# Reworking a minibinder for a GerMN domain: edits at positions 19 to 69

The target is a GerMN domain-containing protein from the Terrabacteria group.

Target sequence: MKKTMALQLLMLIMVLLTGCSDTKNPEQVDQSGETKIYYIDSKTSEIVSENYSMTSDTTKQQVEELLSMLRQPPKTALYKNALPENVTVKKTSYSEDGRLTIHFDSNYSALTGIQEVLCRATIVKTLCQIKEVEYIEFYVNDQPLIDSNGAVVGLMTADDFIDSIESETNYPVSLYFANKKGDGLIESTANINYNGTGSIEELVIKQLINGPTEIGMYPTIPEGTTLLNVTTKEGICYVDFNEKFLEKIPEITNETAIYSVVNSLMELPKRNISKVQFLINGEVVPTYREGFAFDGYFERNLSLIKSTK

Starting binder sequence: MSEERIQELMAGLKEALENDDSLGSLDYMYELMVDGNVNVFDYLDGYTEEQKEEVKKYHQQLFLLGFPVR

Predicted complex (target, then binder):
Amino acid sequence: MKKTMALQLLMLIMVLLTGCSDTKNPEQVDQSGETKIYYIDSKTSEIVSENYSMTSDTTKQQVEELLSMLRQPPKTALYKNALPENVTVKKTSYSEDGRLTIHFDSNYSALTGIQEVLCRATIVKTLCQIKEVEYIEFYVNDQPLIDSNGAVVGLMTADDFIDSIESETNYPVSLYFANKKGDGLIESTANINYNGTGSIEELVIKQLINGPTEIGMYPTIPEGTTLLNVTTKEGICYVDFNEKFLEKIPEITNETAIYSVVNSLMELPKRNISKVQFLINGEVVPTYREGFAFDGYFERNLSLIKSTK
Amino acid sequence: MSEERIQELMAGLKEALENDDSLGSLDYMYELMVDGNVNVFDYLDGYTEEQKEEVKKYHQQLFLLGFPVR
């Protein structure tokens, strides 16, 4: 399940234009003194940086200068070098198509798993700030770098890595909100910013709690409702709310309230959700409102969906 | 990845979290999410609320390294 390399390869094809040394997103690289040297925070293992004023003018000299800095102790006490002291860069080569090849000695092979990923990420993020460096590839003891599954890692670029604060990804989801009568569902396609915290199920439910932004759609989840937990196992999504979920919204039928959540979760691609079970404060409860059965599994209900023509 | 292996790795992750071992925690998350294509949020039985929040942070760190949920 190695999807990231295929996506990264497609991105590489799009950047083959001459003179494409324009601003790299989102922390703009400024050769006059805003170059960053990347390190690892020793407590959190996050990728961190220090500002550095590059002095070299040529691509070859800039590569050598930044590789040297990657080996220098960080100024910040908690930062550590991602490149181990015992790993030697045997040589580098640069081609005019923007490819930088870095040859490490065999000691690089001691890096495995996440340590290797952090090491190559810090090196790539640092060196791709050089205007003429479009792509970086690693060789270890004269063989192409391979990942833990035996696949060649290949060409890398700074775009393979997302900066935490400014690199939100729009994630389109289908959400179901109530119509004005409260007896039917209207589909809303929403773009939500997903920054990698929590599961997609959690994000969908939080959007339903927040309510719709479009005219003609109405909330289905009572004010004060909080999501305590959501878990999907073997095709069943378990949704745990606080007790506020049981409160009545005037005009909203029980079916509309329940299937707003159920249908929205069922629209998630690749989650294979076929059933939803609700919990209140961690426990299955027998009834929702007005005797509506709540202790069983719910499946998608397309009969409630209304046309928006 | 087998269910038995998933449970073994989740137990290792829990121990790494309890020991404040950030590199170990990321390594377990990497094996689960990237190598195993596992949604770790489906396997948090027995985790404290603090540990669940730490899992969210490490999940985000892997996302920032270019490993999307899809």
């Amino acid at each position: 399940m190695k999807k990231t390399m295929a996506l990264q390869l497609l991105m590489l094809i799009m950047v083959l234009l001459t003179g494409c040394s324009d601003t790299k997103n989102p922390e703009q690289v400024d050769q006059s003194g805003e170059t960053k040297i990347y390190y690892i925070d020793s407590k959190t293992s996050e990728i961190v940086s220090e500002n550095y004023s590059m002095t070299s003018d040529t691509t070859k000299q800039q590569v050598e200068e930044l590789l040297s800095m990657l080996r220098q102790p960080p100024k910040t006490a908690l930062y550590k070098n991602a490149l181990p002291e015992n790993v030697t860069v045997k040589k580098t080569s640069y081609s005019e198509d923007g490819r930088l090849t870095i040859h490490f000695d065999s000691n690089y092979s001691a890096l495995t798993g996440i340590q290797e990923v952090l090491c190559r990420a810090t090196i790539v993020k640092t060196l791709c700030q050089i205007k003429e460096v479009e792509y970086i590839e690693f060789y270890v003891n004269d063989q192409p770098l391979i990942d833990s599954n035996g696949a060649v890692v290949g060409l890398m670029t700074a775009d393979d890595f997302i900066d935490s604060i400014e690199s939100e990804t729009n994630y389109p989801v289908s959400l179901y909100f109530a119509n004005k009568k409260g007896d039917g569902l209207i589909e809303s396609t929403a773009n939500i910013n997903y920054n990698g915290t929590g599961s997609i199920e959690e994000l969908v439910i939080k959007q339903l709690i927040n309510g719709p932004t479009e005219i003609g759609m109405y909330p289905t989840i009572p004010e004060g409702t909080t999501l305590l937990n959501v878990t999907t196992k073997e095709g069943i999504c378990y949704v745990d709310f606080n007790e506020k979920f049981l409160e009545k919204i005037p005009e909203i039928t029980n079916e509309t309230a329940i299937y707003s959540v159920v249908n929205s979760l069922m629209e998630l691609p690749k989650r294979n959700i076929s059933k939803v079970q609700f919990l209140i404060n961690g426990e299955v409860v027998p009834t929702y409102r007005e005797g509506f059965a709540f202790d069983g599994y719910f499946e998608r209900n397309l009969s409630l969906i209304k046309s928006t023509k | 990845m087998s269910e038995e292996r998933i449970q073994e790795l989740m137990a290792g992750l829990k121990e790494a979290l309890e020991n404040d071992d950030s590199l170990g925690s990321l390594d377990y998350m990497y094996e689960l999410m990237v190598d195993g294509n596992v949604n770790v949020f489906d396997y948090l039985d027995g985790y404290t609320e603090e540990q669940k929040e730490e899992v969210k942070k490490y999940h985000q760190q892997l996302f920032l390294l270019g490993f999307p949920v899809r």

None of these binders has been made or tested; every structure and binding effect described here is a computed prediction.

## Asn37Tyr

The starting design is the first template. Its Asn37 sits in the loop after helix 2 and has no lasting contact with the target. The edit puts a large aromatic ring there.

The predicted effect is negative, so the template stays as it is. Tyr37 only grazes the target's Thr232, Lys233, Arg271 and Asn272, and the whole binder shifts. Binder Phe41 no longer rests on Gly198, and Asp42 and Gln60 each lose a backbone hydrogen bond. The new ring probably gains too little to repay those losses.

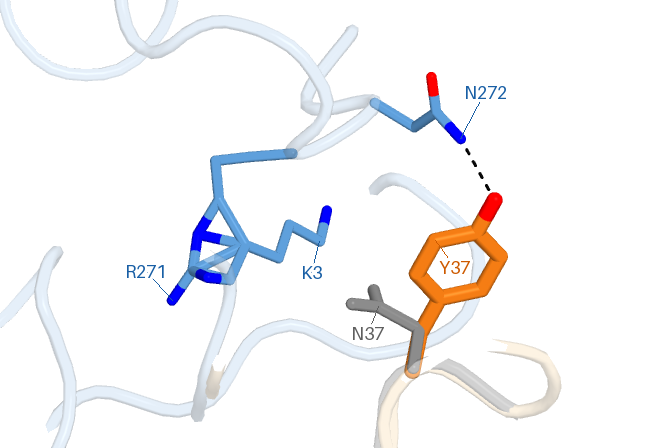
Close-up of Asn37Tyr, with the old side chain gray, the new one orange, and the target's Lys3, Arg271 and Asn272 blue. Only one of the repeated predictions is pictured each time, with dashes for its possible hydrogen bonds; a bond that most other predictions lack is treated as absent in the text.

## Leu26Trp + Lys56Tyr

Leu26, in helix 2, nestles against the target's Ser45 and Ile114. Lys56, in helix 3, lightly touches Thr197, Gly198 and Glu202. Both edits bring in bulky aromatic side chains.

This variant is a far poorer predicted binder, and neither edit is kept. The model settles on no reliable pose, so there are no new contacts to interpret. Nor can the two edits be told apart.

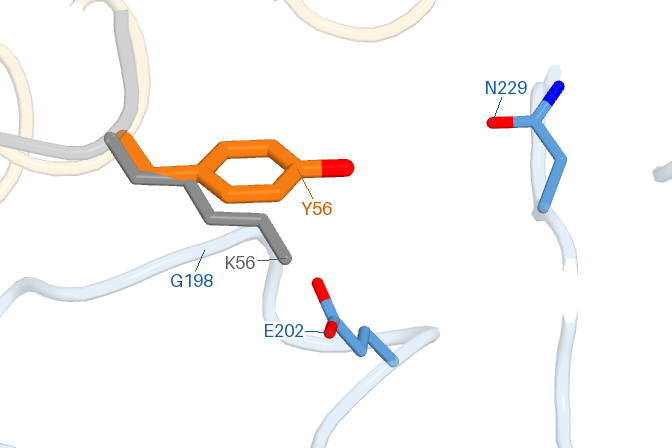
Close-up of Lys56Tyr, with the target's Gly198, Glu202 and Asn229.

## Phe41Thr + Val69Ile

Phe41, in a loop, covers the target's Gly198 and Ser199. Val69, near the C-terminus, lies against Tyr194 and Ile200. One edit swaps an aromatic ring for a small polar group; the other adds a single carbon.

Computed binding is essentially unchanged, and the template stands. Thr41 keeps only a faint touch on Gly198 and Ser199, while Ile69 lightly meets Tyr171, Tyr194 and Arg271. Nearby, Gln60 and Leu64 now reach Ile165, which may offset the thinner contact at position 41.

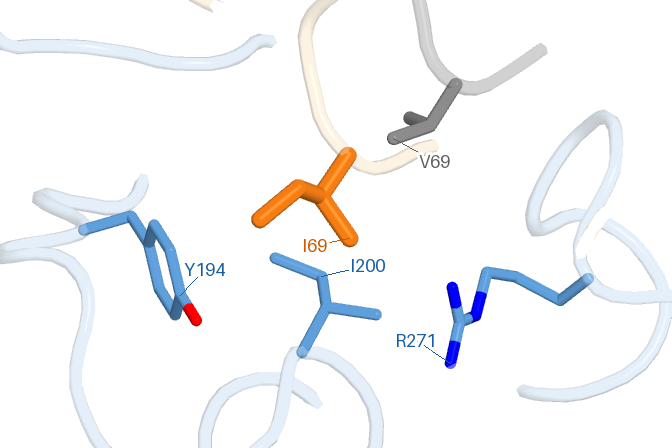
Close-up of Val69Ile, with the target's Tyr194, Ile200 and Arg271.

## Leu23Asn + Gln61Thr

Leu23, in helix 2, bonds through its backbone to the target's Ser45 and lays its side chain on Ile114 and Gln115. Gln61, in helix 3, rests on Glu46. Both edits install shorter polar side chains.

Predicted affinity decreases sharply, and the template is retained. Asn23 hydrogen-bonds to Ser45 and still meets Gln115, but contact with Ile114 is gone. Thr61 makes only slight contact with Ser45 and Glu46. Losing greasy surface at position 23 is a likely contributor, though the shared trial cannot separate it from the change at 61.

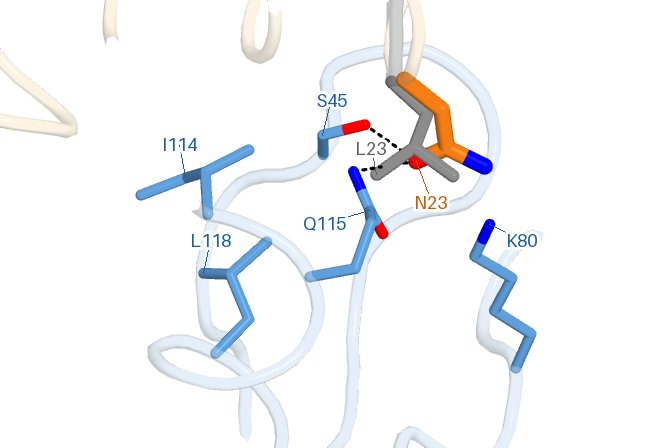
Close-up of Leu23Asn, with the target's Ser45, Lys80, Ile114, Gln115 and Leu118.

## Leu62Phe + Leu64Glu

Both residues are in helix 3. Leu62 just reaches the target's Ile114. Leu64 pairs backbone to backbone with Ile162 and covers Ile162 and Ser164.

The variant is predicted to bind about as well as the template, which is not replaced. Phe62 now sits firmly on Ile114, and Glu64 keeps its neighbors while adding a hydrogen bond to Ser164. Against that, binder Asp27 loses its contacts with Ile114. Gains and losses may roughly cancel.

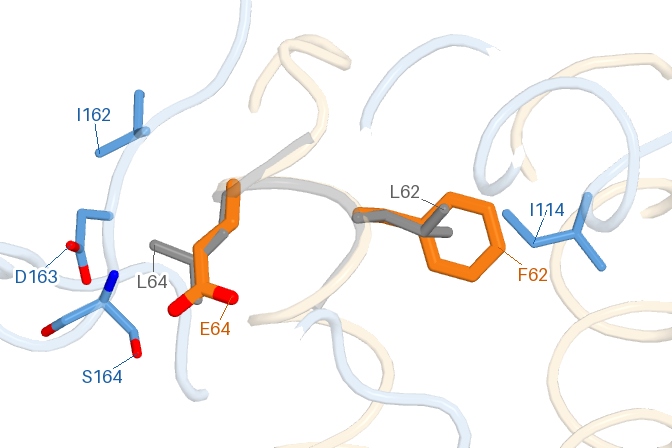
Close-up of Leu62Phe and Leu64Glu, with the target's Ile114, Ile162, Asp163 and Ser164.

## Leu64Met

Here position 64 changes alone, from the template's Leu64, with its backbone pairing to Ile162 and its contact with Ile162 and Ser164, to a longer, more flexible nonpolar side chain.

The predicted effect is positive, and Leu64Met is carried forward in a new template. Met64 keeps the backbone pairing and the contact with Ile162, but trades Ser164 for Ile165. Gln60 also reaches Ile165, and Leu65 reaches Val117. A plausible reason is that methionine places more nonpolar surface against nonpolar target residues.

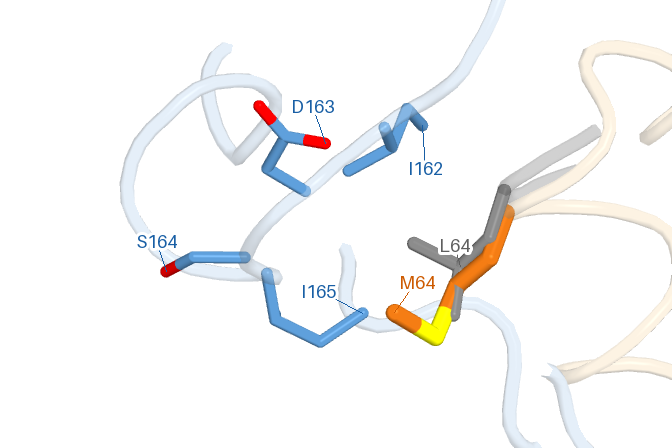
Close-up of Leu64Met, with the target's Ile162, Asp163, Ser164 and Ile165.

## Ser22Asn + Asp35Asn

Ser22, at the start of helix 2, hydrogen-bonds to the backbone of the target's Lys43 and to Ser45, and touches Thr44. Asp35, near the end of the same helix, hydrogen-bonds to Ser148.

Computed binding barely moves, and neither edit is adopted. Asn22 keeps the bond to the Lys43 backbone but not the one to Ser45; Asn35 keeps its bond to Ser148. Both replacements are polar and modest in size, which probably explains why so much of the local network survives.

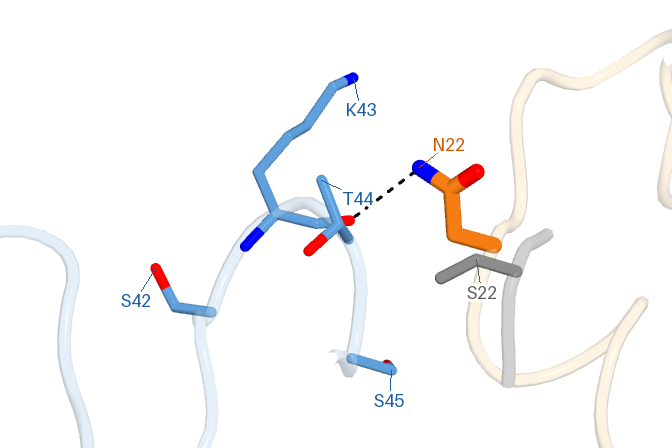
Close-up of Ser22Asn, with the target's Ser42, Lys43, Thr44 and Ser45.

## Leu23Glu + Met64Leu

In the current template, Leu23 bonds through its backbone to Ser45 and rests on Gln115, while Met64 covers Ile162 and Ile165. This variant puts a negative charge at 23 and restores the original leucine at 64.

It is a poorer predicted binder, so Leu23 and Met64 stay. Glu23 forms a salt bridge with the target's Lys80 but gives up its bond to Ser45 and its contact with Gln115. Leu64 keeps only Ile165. The new charge pair apparently does not make up for the combined losses, and the share owed to each edit is unknown.

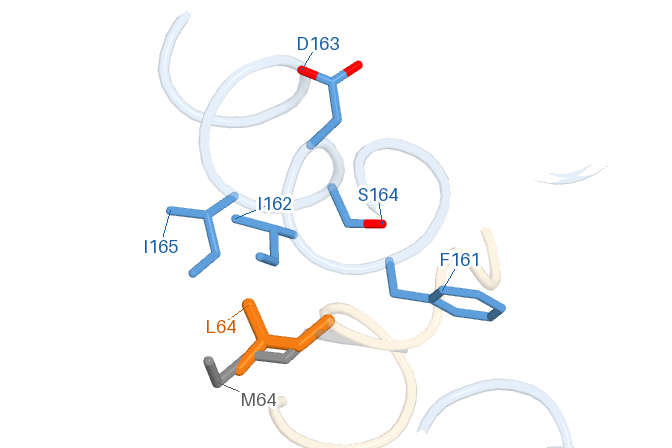
Close-up of Met64Leu, with the target's Phe161, Ile162, Asp163, Ser164 and Ile165.

## Asn37Tyr + Pro68Phe

Asn37Tyr returns, now alongside Met64 and a second aromatic edit. In the template, neither Asn37 nor Pro68, in the C-terminal loop, has a lasting target contact.

This time the variant is computed to be favorable, and both edits enter the template. Tyr37 lies against the target's Lys270, and Phe68 lightly touches Tyr171 and Tyr194. Some contacts of Phe41, Asp42 and Gln60 disappear. Added aromatic surface may help, but whether the gain comes from Phe68, the changed background or the pairing is unresolved.

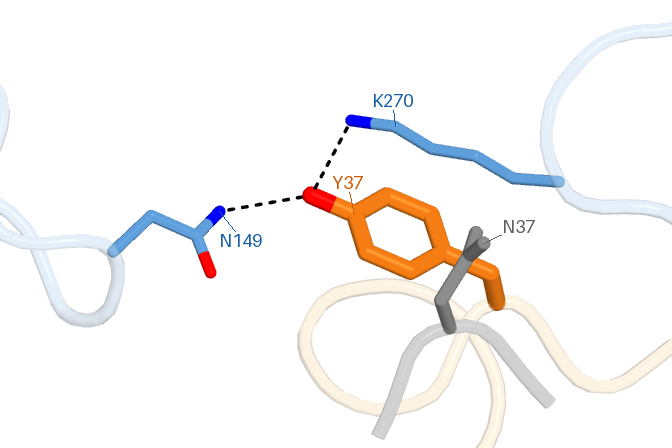
Close-up of Asn37Tyr, with the target's Asn149 and Lys270.

## Lys52Arg

Lys52, in helix 3, has no lasting contact with the target. The edit keeps its positive charge on a slightly larger side chain.

Predicted affinity holds level, and Lys52 remains. Arg52 finds no partner either, so a neutral result is unsurprising. Tyr37 does lose its contact with Lys270 in this model, without a visible penalty.

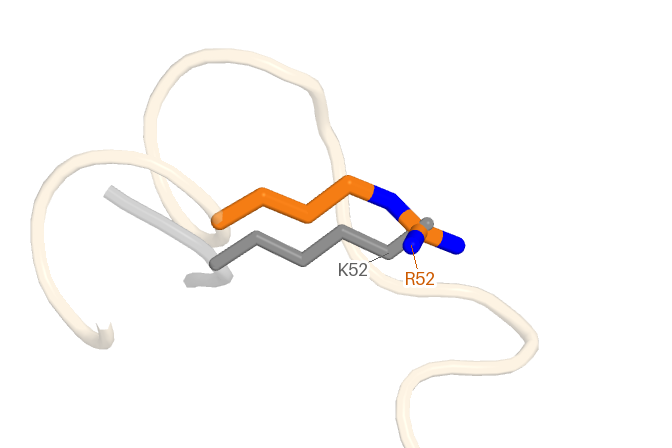
Close-up of Lys52Arg, where no target residue is close enough to be drawn.

## Phe67Val

Phe67, in the C-terminal loop, covers the target's Val117. Valine is also nonpolar, but much smaller.

No clear change in binding is predicted, and Phe67 stays. Val67 still meets Val117, while the binder shifts: Asn39 and Phe41 reach Thr197, but Met64 leaves Ile162 and Tyr37 leaves Lys270. The preserved nonpolar contact, together with this exchange of neighbors, may account for the tie.

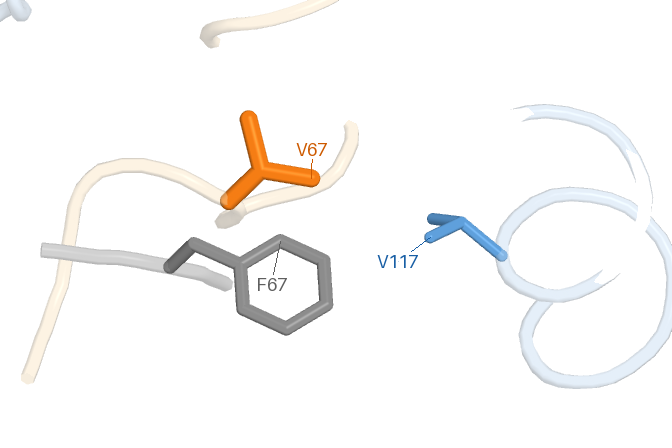
Close-up of Phe67Val, with the target's Val117.

## Ser22Glu

Ser22 now hydrogen-bonds to the backbone of both Lys43 and Ser45, bonds to the Ser45 side chain, and touches Thr44. The edit brings in a longer, negatively charged side chain.

Computed binding goes down, and serine is kept. Glu22 merely brushes Lys43 and Thr44, all of the serine's hydrogen bonds vanish, and neighboring Leu23 loses its backbone bond to Ser45. The site probably has little room for a long charged group, whereas the neutral asparagine tried earlier kept one of these bonds.

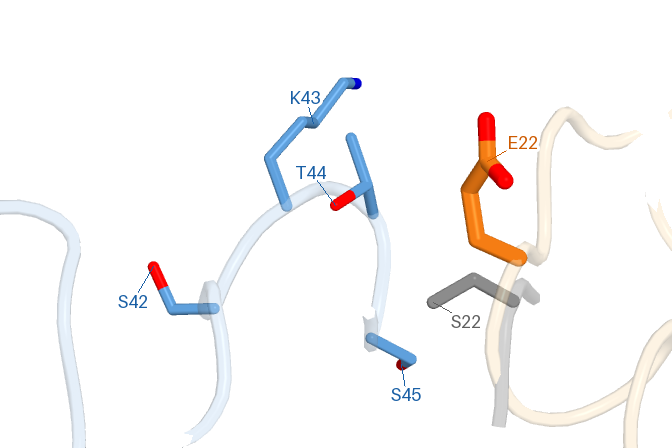
Close-up of Ser22Glu, with the target's Ser42, Lys43, Thr44 and Ser45.

## Tyr37Asn + Phe68Arg

Tyr37 rests on Lys270, and Phe68 lightly touches Tyr171 and Tyr194. This variant restores the original asparagine at 37 and tries a positive charge at 68.

The predicted effect is negative, and both aromatic residues stay. Asn37 again has no lasting contact, while Arg68 forms a salt bridge with the target's Glu168. That bridge seems not to compensate for the lost aromatic surface, though the two edits cannot be weighed separately.

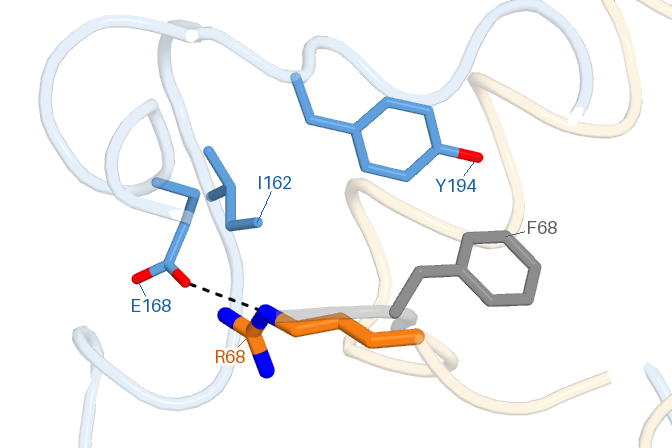
Close-up of Phe68Arg, with the target's Ile162, Glu168 and Tyr194.

## Leu23Ala

This edit tests position 23 by itself. Leu23 bonds through its backbone to Ser45 and lays its side chain on Gln115; alanine keeps the backbone but removes most of the side chain.

The variant is a poorer predicted binder, so Leu23 remains. Ala23 retains the backbone bond to Ser45 but not the contact with Gln115, and Ser22 loses its bond to the Ser45 backbone. The leucine side chain itself therefore appears to matter.

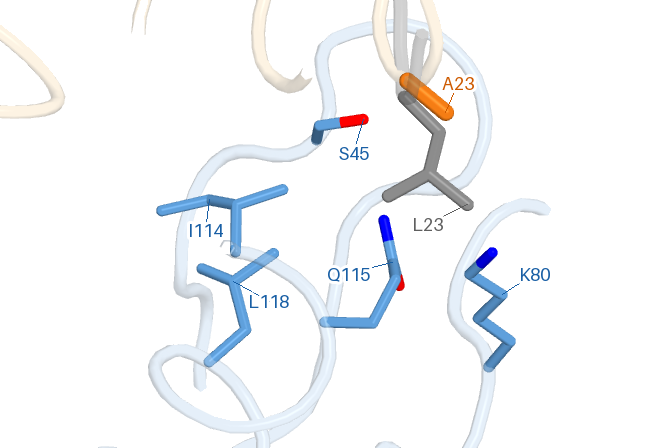
Close-up of Leu23Ala, with the target's Ser45, Lys80, Ile114, Gln115 and Leu118.

## Asp45Glu

Asp45 lies in the loop before helix 3, without a lasting target contact. Glutamate keeps the negative charge and adds a little length.

The two are computed to bind about equally, and Asp45 stays. Glu45 gains no settled contact, which fits a conservative change at the edge of the interface.

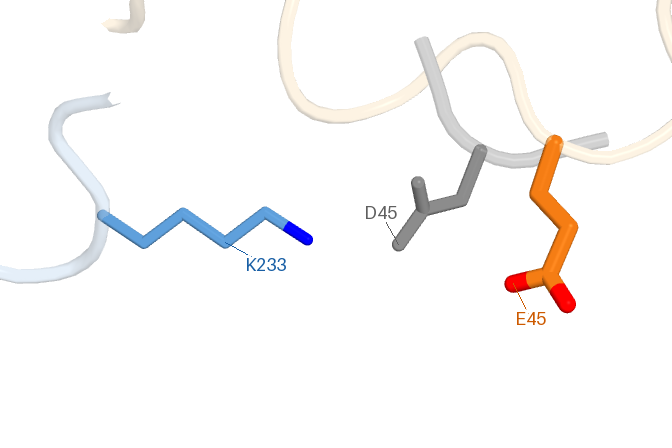
Close-up of Asp45Glu, with the target's Lys233.

## Asn19Ala + Asp35Val

Asn19, at the end of helix 1, has no lasting target contact. Asp35 hydrogen-bonds to the target's Ser148. One edit trims a polar side chain; the other replaces a charged one with a nonpolar one.

Predicted affinity increases, and both edits are carried forward. Ala19 still touches nothing on the target. Val35 gives up the hydrogen bond for light contact with Ser148 and Asn149, while binder Tyr30 moves onto Ser148 and Asp42 regains Lys233. Removing the charge may let this edge sit closer, but the contribution of Asn19Ala is not isolated.

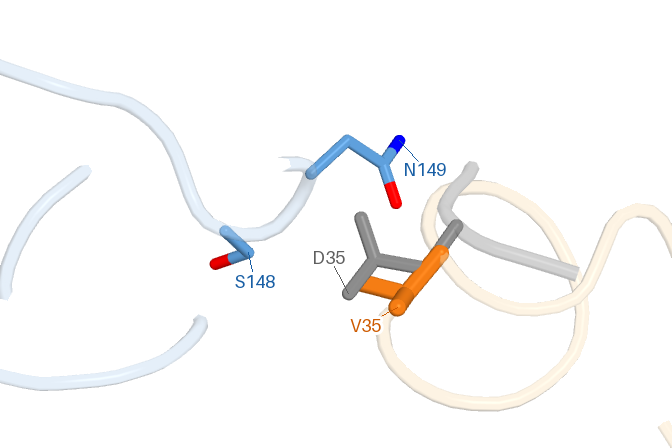
Close-up of Asp35Val, with the target's Ser148 and Asn149.

## The final design

That last variant is the best overall, and its predicted improvement over the starting design is large. It carries Asn19Ala, Asp35Val, Asn37Tyr, Leu64Met and Pro68Phe.

Final binder sequence: MSEERIQELMAGLKEALEADDSLGSLDYMYELMVVGYVNVFDYLDGYTEEQKEEVKKYHQQLFMLGFFVR

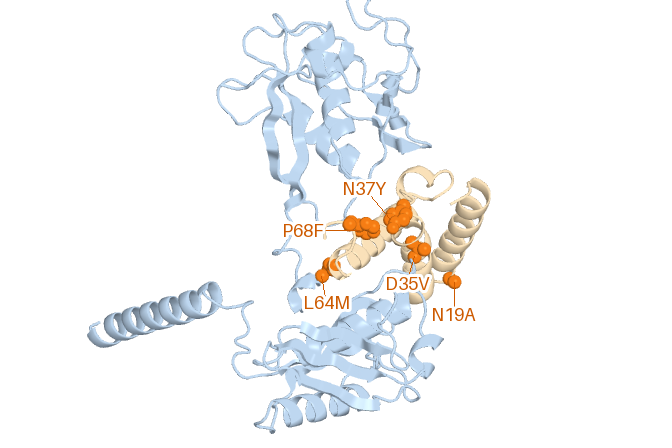
The whole final complex, with the target pale blue, the binder pale orange, and the side chains that differ from the start shown as orange spheres.

## What this target wants from a binder

The predictions favor a nonpolar helix 2 face with a small polar residue at its start. Leu23 is the best supported position: alanine alone weakens computed binding, and asparagine and glutamate both appear in losing pairs. Ser22 suits the strand around Lys43 to Ser45; long, charged glutamate is unfavorable there, while asparagine is tolerated in a pair.

In helix 3, methionine at 64 is favored over leucine, beside Ile162 and Ile165. Glutamate there was neutral, but only together with Leu62Phe and against the older leucine template.

At the edges, the evidence is joint. Tyr37 with Phe68 is favored, though Tyr37 alone did not help the starting design. Val35 is favored together with Ala19. Position 67 accepts phenylalanine or valine against Val117.

Other modelled contacts, such as Asp27 with Ile114, Asp42 with Thr232 and Lys233, and Phe63 with Ile162 and Tyr194, were never varied, so keeping them is prudent rather than proven. The predictions advise against trading buried nonpolar contact for a lone salt bridge, as with Glu23 and Arg68, and against adding large aromatics at 26 and 56 together.